User: Here are a target, a DUF2493 domain-containing protein, and an antibody Fv designed against it. How does the starting design sit?

Target: MKVGIVGGDSSYINIVDEILDKLIKDSGVYLFTMFSAGIKGSIHTEPSLAQQYSALRGIPCVRKEYTSLDKLIQGICKEVDYLIILNDKSQPIKRLFMSYKQTGKHGSIIEI

Starting design: VH: DVQLQESGPSLVKPSQTLSLTCSVTGDSIENMYLSWIRKFPGNRLEYMGYVSTDGSTYYNPSLKSRISITRDTSKNQYYLDLNSVTTEDTATYYCANAILRYWGQGTLVTVSA VL: DIVLTQSPATLSVTPGNSVSLSCRASQSINNLLHWYQQKSHESPRLLIKAASTLLSGIPSRFSGSGSGTDFTLSINSVETEDFGMYFCQQNYTRNYTFGGGTKLEIK

Backbone model:
Amino acid sequence: MKVGIVGGDSSYINIVDEILDKLIKDSGVYLFTMFSAGIKGSIHTEPSLAQQYSALRGIPCVRKEYTSLDKLIQGICKEVDYLIILNDKSQPIKRLFMSYKQTGKHGSIIEI
Amino acid sequence: DVQLQESGPSLVKPSQTLSLTCSVTGDSIENMYLSWIRKFPGNRLEYMGYVSTDGSTYYNPSLKSRISITRDTSKNQYYLDLNSVTTEDTATYYCANAILRYWGQGTLVTVSA
Amino acid sequence: DIVLTQSPATLSVTPGNSVSLSCRASQSINNLLHWYQQKSHESPRLLIKAASTLLSGIPSRFSGSGSGTDFTLSINSVETEDFGMYFCQQNYTRNYTFGGGTKLEIK
Repeated sequence: MKVGIVGGDSSYINIVDEILDKLIKDSGVYLFTMFSAGIKGSIHTEPSLAQQYSALRGIPCVRKEYTSLDKLIQGICKEVDYLIILNDKSQPIKRLFMSYKQTGKHGSIIEI
Repeated sequence: DVQLQESGPSLVKPSQTLSLTCSVTGDSIENMYLSWIRKFPGNRLEYMGYVSTDGSTYYNPSLKSRISITRDTSKNQYYLDLNSVTTEDTATYYCANAILRYWGQGTLVTVSA
Repeated sequence: DIVLTQSPATLSVTPGNSVSLSCRASQSINNLLHWYQQKSHESPRLLIKAASTLLSGIPSRFSGSGSGTDFTLSINSVETEDFGMYFCQQNYTRNYTFGGGTKLEIK
């Protein structure tokens, strides 16, 4: 199962733990790959939460770079089986949520 | 901004249930993880547990047989129940969000005969 | 449980001087350590998250460092408003734990 995470930081590690634990209990899936998406050319001082979770818990992580926000949203909606949104109420997050909801795939939204 | 406010009795007798309410304003609790923390006399802080977005909970193992954390999204409130209290449960009780950034003001609960 | 040991228990300082507060974890917790200030009759206030990230609105005289097991909170040129309790807290596990605190008081 490919799990995307958008938003947040390492303060939310334990919430990701709980969501994955629930996925195991509810679906019986126990093999996960984290998915991290970025905008090509953007500068980040820290790895994404997905990358940090992967490093901390030993779960494989796939990182993909996109040329625009529109392509990033399309890429996430295509690639992930489950999306975790740490909602800061920003416009990129709102757009992603609306697009992902239209896919009918499962996910979690957490207010931050 | 999100604001949290504890309410409940300041005095509870031993063997009774300590019941507290946290009222949340500024956002809906539907998609929040929400915590309780207490501070004992002598400045020791103890994390008590949280309630998640679907109502499931995590409890500190030291409390797991006595603690219940529940929520009511229609009232935008969540609750602490601590059963069978003793004088050792005398503390200031805080509600907070999952990453402990937003805290209530705290409420002192004294357990005494 | 992950035990956080803070030292010293009490620090007496004259305003204008600089101090360092220690927090040691019983196992490696990477950078998953957070610092709080609590003044008398107030709730805890998050100062620093993830060992070194200063929260918005916290004076720049506060800084944090460390990773693994040894962490330090530093206050350059202590001001009278800085007196109070300081706690470290870890979120490496769901069972969050706090240090025993350091009381910063006027000398």

Advisor: The complexes are computed models, so every structure and outcome is a prediction, not a measurement. H: and L: mark the antibody's heavy and light chains, and unprefixed residues belong to the target. Numbering is sequential along each chain.

H:Tyr33 lies against Ile15, Glu18 and Ile110, while CDR-H2 makes polar contacts with Glu18 and Lys22 on a target helix. H:Asn31 pairs backbone to backbone with Glu111 on a strand, and H:Asp27 forms a salt bridge with Lys89. The light chain covers Ser10, Ser11, Asn14 and Leu56, with salt bridges from L:Lys49 to Asp9 and L:Arg94 to Asp21.

User: With H:Ser28→Tyr, is binding tightened or loosened?

Advisor: Seemingly neither, in the prediction. This CDR-H1 serine only grazes Glu111, and the larger tyrosine finds no lasting contact. The starting design remains the incumbent, the best so far, on which the next mutation is made.

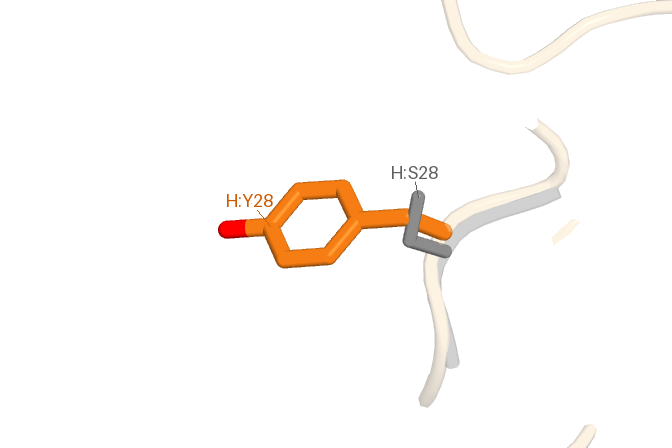
H:Ser28→Tyr, with the old side chain gray and the new one orange; target residues, blue in close-ups, are too distant to be drawn here. In every panel, a dashed line is a polar contact in that particular model; the discussion ignores those that don't recur across predictions.

User: Does L:Tyr92→Ile lose or gain affinity?

Advisor: Neither gain nor loss is predicted, and the incumbent stays. Both residues rest on Leu56 from CDR-L3 and hydrogen-bond to Arg57 through their backbone, so the aromatic ring appears dispensable.

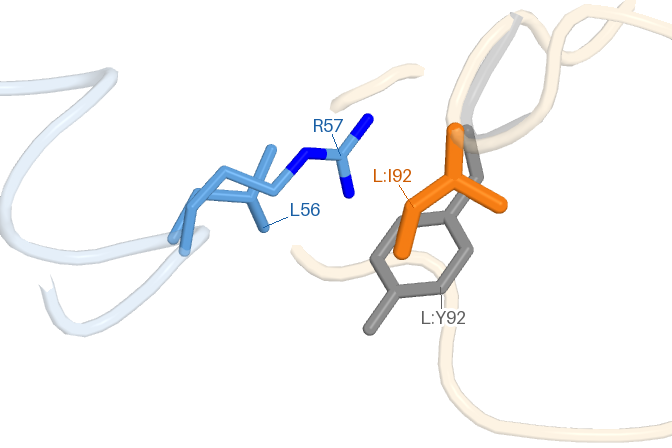
L:Tyr92→Ile beside target Leu56 and Arg57.

User: Verdict on H:Met32→Lys?

Advisor: Beneficial, as modelled, and this becomes the incumbent. Like methionine, the CDR-H1 lysine lies against Glu111. Its positive charge plausibly suits that acidic neighbour, though no salt bridge appears. The gain comes despite L:Tyr96 losing contact with Asn14.

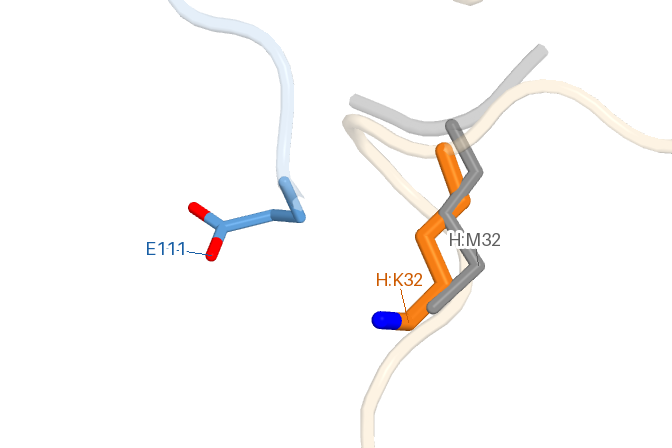
H:Met32→Lys beside target Glu111.

User: Does L:Leu32→Pro improve binding, or is it a liability?

Advisor: It's a predicted liability, so leucine stays. In CDR-L1, leucine touches Ser10 and Leu56, whereas proline reaches only Leu56. Elsewhere, H:Asn31 leaves Ile109, and added light-chain contacts with Ser11, Asn14 and Asp17 do not compensate. Proline may also constrain the loop unfavorably.

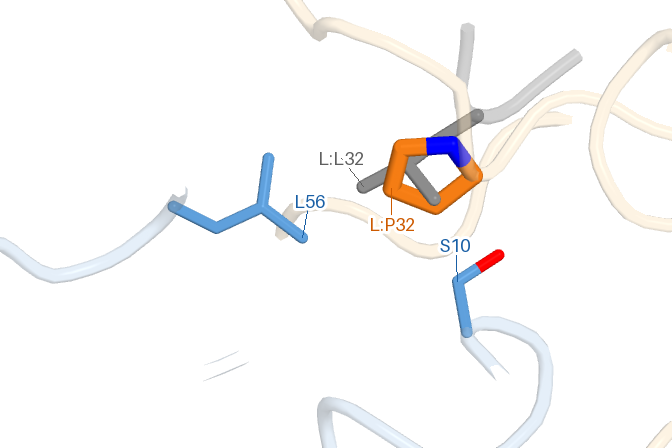
L:Leu32→Pro with target Ser10 and Leu56.

User: Would you keep H:Ile99→Phe or drop it?

Advisor: Drop it; predicted binding suffers badly. This CDR-H3 position still meets Ser11 and Tyr12, but hydrogen bonds disappear between H:Ser52 and Glu18 and between L:Asn91 and the Ser10 backbone. The bulky ring may be nudging the rest of the interface out of place.

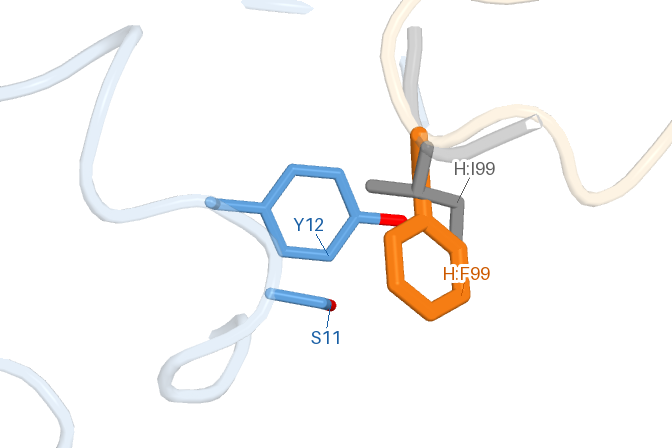
H:Ile99→Phe with target Ser11 and Tyr12.

User: Tell me if H:Ser52→Asp compromises binding.

Advisor: Yes, modelled binding is severely compromised, and the design is discarded. In the incumbent, this CDR-H2 serine hydrogen-bonds to Glu18. The variant cannot be placed reliably on the target, so repulsion between aspartate and Glu18 is only an inference.

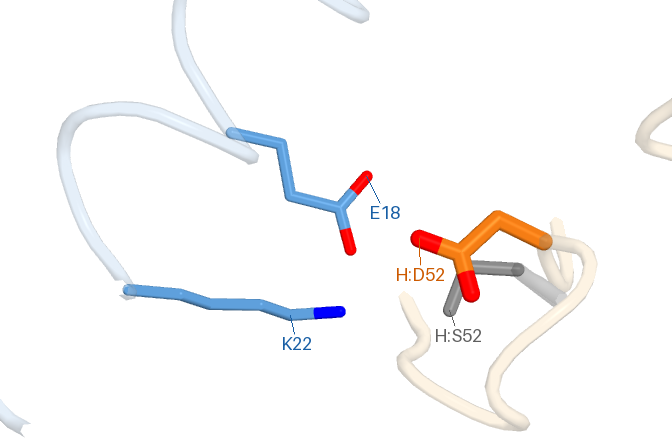
H:Ser52→Asp laid onto the earlier design's pose, with target Glu18 and Lys22.

User: With H:Tyr33→Leu/L:Arg94→Asn, is binding tightened or loosened?

Advisor: Greatly loosened, by the look of the prediction, so neither is kept. The incumbent's CDR-H1 tyrosine covers Ile15 and Ile110 and hydrogen-bonds to Glu18. Its CDR-L3 arginine lies along Asn14 and Glu18 and pairs with Asp21. The variant has no dependable binding geometry, and the cause could be the lost ring, the lost charge or both.

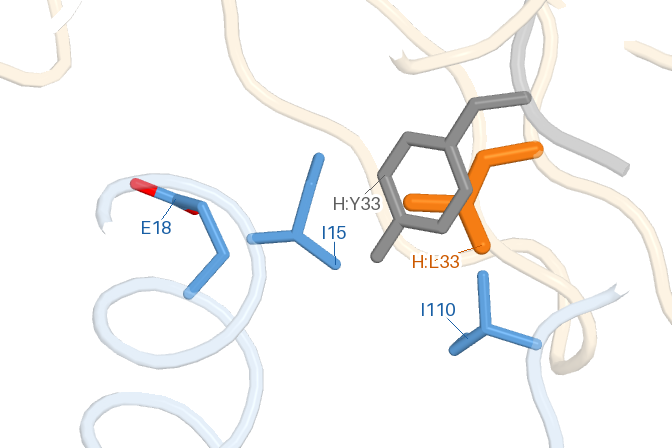
H:Tyr33→Leu with target Ile15, Glu18 and Ile110.

User: Does H:Asp27→Asn lose or gain affinity relative to the incumbent?

Advisor: It loses a great deal of predicted affinity, so aspartate stays. This CDR-H1 residue forms the salt bridge with Lys89, though it also sits near the like-charged Glu111. Asparagine has a similar shape without the charge, which suggests the bridge outweighs that repulsion. The variant's own placement is too uncertain to confirm this.

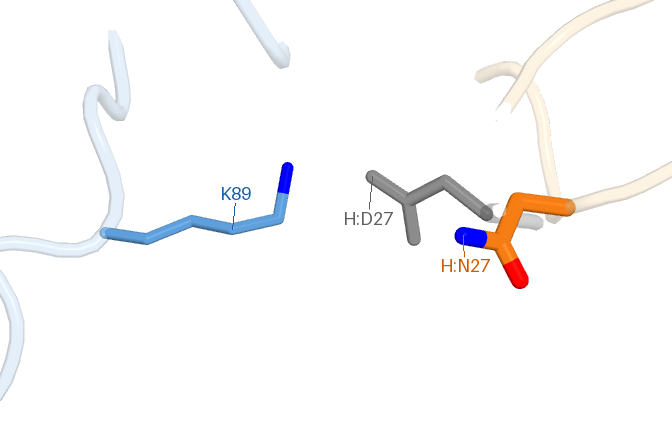
H:Asp27→Asn beside target Lys89.

User: Verdict on H:Ile99→Asn?

Advisor: Beneficial in the models, making it the new incumbent. Asparagine keeps isoleucine's close fit against Ser11 and Tyr12 and adds hydrogen bonds to both. H:Ala98 now meets Tyr12, L:His34 meets Ser11, and L:Thr53 hydrogen-bonds to Glu46. Taken with the phenylalanine result, this suggests the target loop prefers a compact, polar partner.

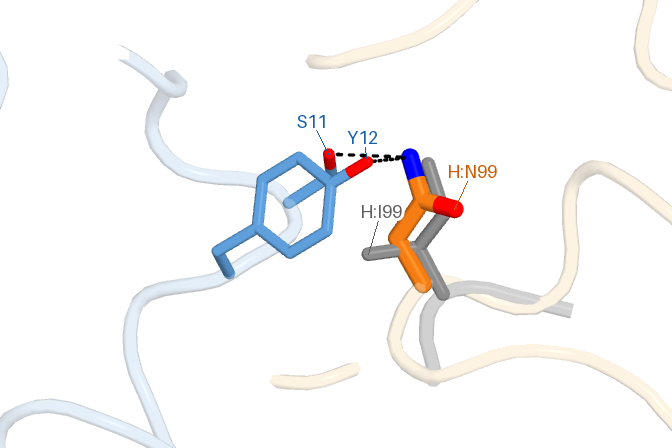
H:Ile99→Asn with target Ser11 and Tyr12.

User: Does L:Asn91→Gln/L:Arg94→Thr improve binding, or is it a liability?

Advisor: It's predicted to be a major liability, and the incumbent stands. In CDR-L3, L:Asn91 hydrogen-bonds to the backbone of Ser10 and Ser11, while L:Arg94 pairs with Asp21. Glutamine may be too long for those bonds, and threonine cannot form a salt bridge. No trustworthy complex emerges, and neither mutation can be blamed alone.

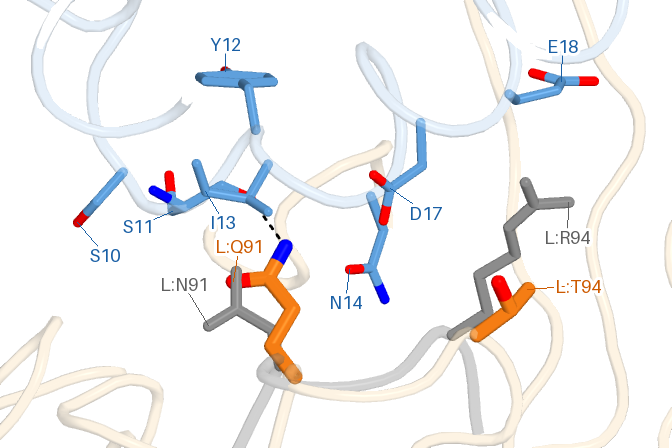
L:Asn91→Gln/L:Arg94→Thr with target Ser10 through Asn14, Asp17 and Glu18.

User: Would you keep H:Asn31→Arg/H:Tyr50→Arg or drop it?

Advisor: Keep it; computed binding improves, and both mutations enter the incumbent. In CDR-H1, H:Arg31 retains the Ile109 contact and the backbone bond to Glu111, and now also lies against that glutamate. In CDR-H2, H:Arg50 replaces tyrosine's hydrogen bond to Glu18 with a salt bridge, while H:Tyr33 and H:Ser56 let go of Glu18.

Elsewhere, H:Ala98 reaches Ile15, the L:Thr93 backbone bonds to Asn14, and L:Arg94 gains a salt bridge with Asp17. Better charge matching is a likely explanation, but the arginines' contributions cannot be separated.

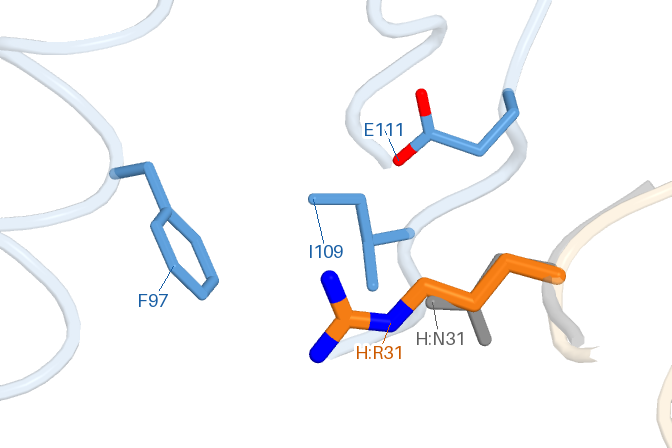
H:Asn31→Arg with target Phe97, Ile109 and Glu111.

User: Tell me if H:Asp54→Tyr compromises binding.

Advisor: No, predicted binding is about the same, so the incumbent stays. This CDR-H2 position trades a salt bridge with Lys22 for packing against the same lysine. Either the ring compensates or the bridge contributes little.

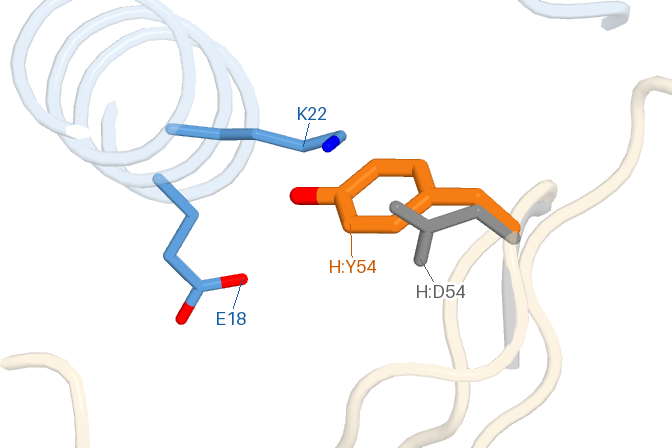
H:Asp54→Tyr with target Glu18 and Lys22.

User: With L:Leu32→Glu, is binding tightened or loosened?

Advisor: Loosened, going by the models, so it is not kept. Glutamate hydrogen-bonds to Ser10 where leucine rested against it, and L:His34 loses touch with Ser11. Since proline also gives up the packing on Ser10, leucine's nonpolar bulk may matter more than a new hydrogen bond.

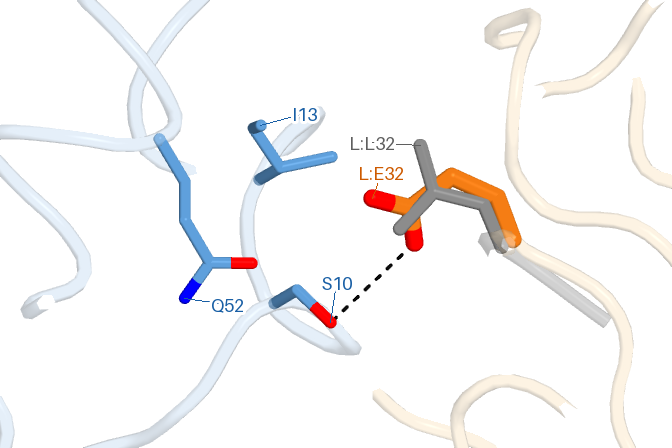
L:Leu32→Glu with target Ser10, Ile13 and Gln52.

User: Does L:Thr93→Leu lose or gain affinity?

Advisor: No real change is expected, and threonine stays. This CDR-L3 position bonds to Asn14 through its backbone, which leucine does too.

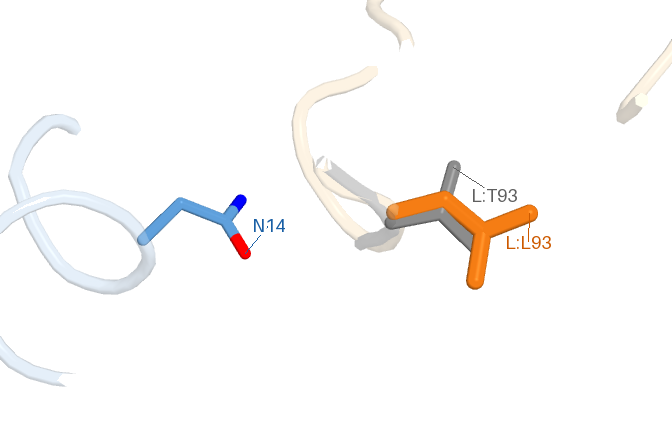
L:Thr93→Leu beside target Asn14.

User: Verdict on H:Tyr33→Phe?

Advisor: Neutral, as predicted, leaving the incumbent unchanged. Phenylalanine covers Ile15 and Ile110 just as tyrosine does. The hydroxyl no longer bonds to Glu18 in the incumbent, which may be why it can go.

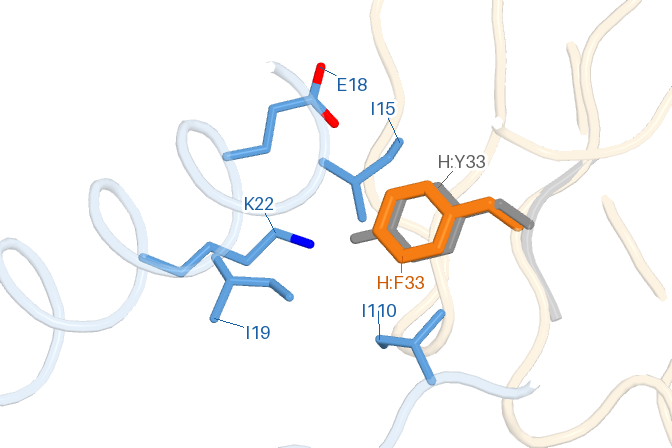
H:Tyr33→Phe with target Ile15, Glu18, Ile19, Lys22 and Ile110.

User: Which design is best overall?

Advisor: The one carrying H:Asn31→Arg/H:Met32→Lys/H:Tyr50→Arg/H:Ile99→Asn. It is predicted to bind far better than the starting design, and its interface is modelled with confidence.

Final design: VH: DVQLQESGPSLVKPSQTLSLTCSVTGDSIERKYLSWIRKFPGNRLEYMGRVSTDGSTYYNPSLKSRISITRDTSKNQYYLDLNSVTTEDTATYYCANANLRYWGQGTLVTVSA VL: DIVLTQSPATLSVTPGNSVSLSCRASQSINNLLHWYQQKSHESPRLLIKAASTLLSGIPSRFSGSGSGTDFTLSINSVETEDFGMYFCQQNYTRNYTFGGGTKLEIK

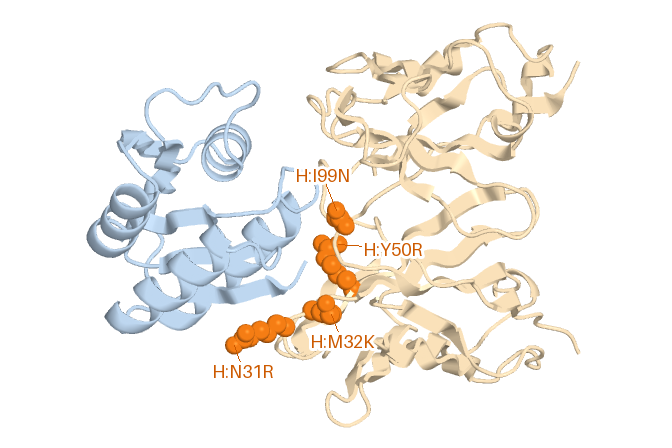
The whole final complex, target pale blue and binder pale orange, with side chains that differ from the start as orange spheres.

User: What does this target want from a binder?

Advisor: The predictions favor charges that complement its acidic surface: H:Arg31 by Glu111 and H:Arg50 at Glu18, supported as a pair, and L:Arg94 at Asp17 and Asp21. Lysine is favored at H:32, although it has no steady contact in the final complex, and H:Asp27 is favored opposite Lys89. Around Ser10 to Tyr12, the models prefer compact hydrogen-bonding residues, H:Asn99 and probably L:Asn91, beside nonpolar L:Leu32. Either tyrosine or phenylalanine at H:33 covers Ile15 and Ile110.

The substitutions tried at H:28, H:54, L:92 and L:93 are tolerated. The predictions argue against an acid at H:52, a neutral amide at H:27, a bulky ring at H:99, and proline or glutamate at L:32. Replacing L:Arg94 also looks risky, though both designs that do so carry another mutation.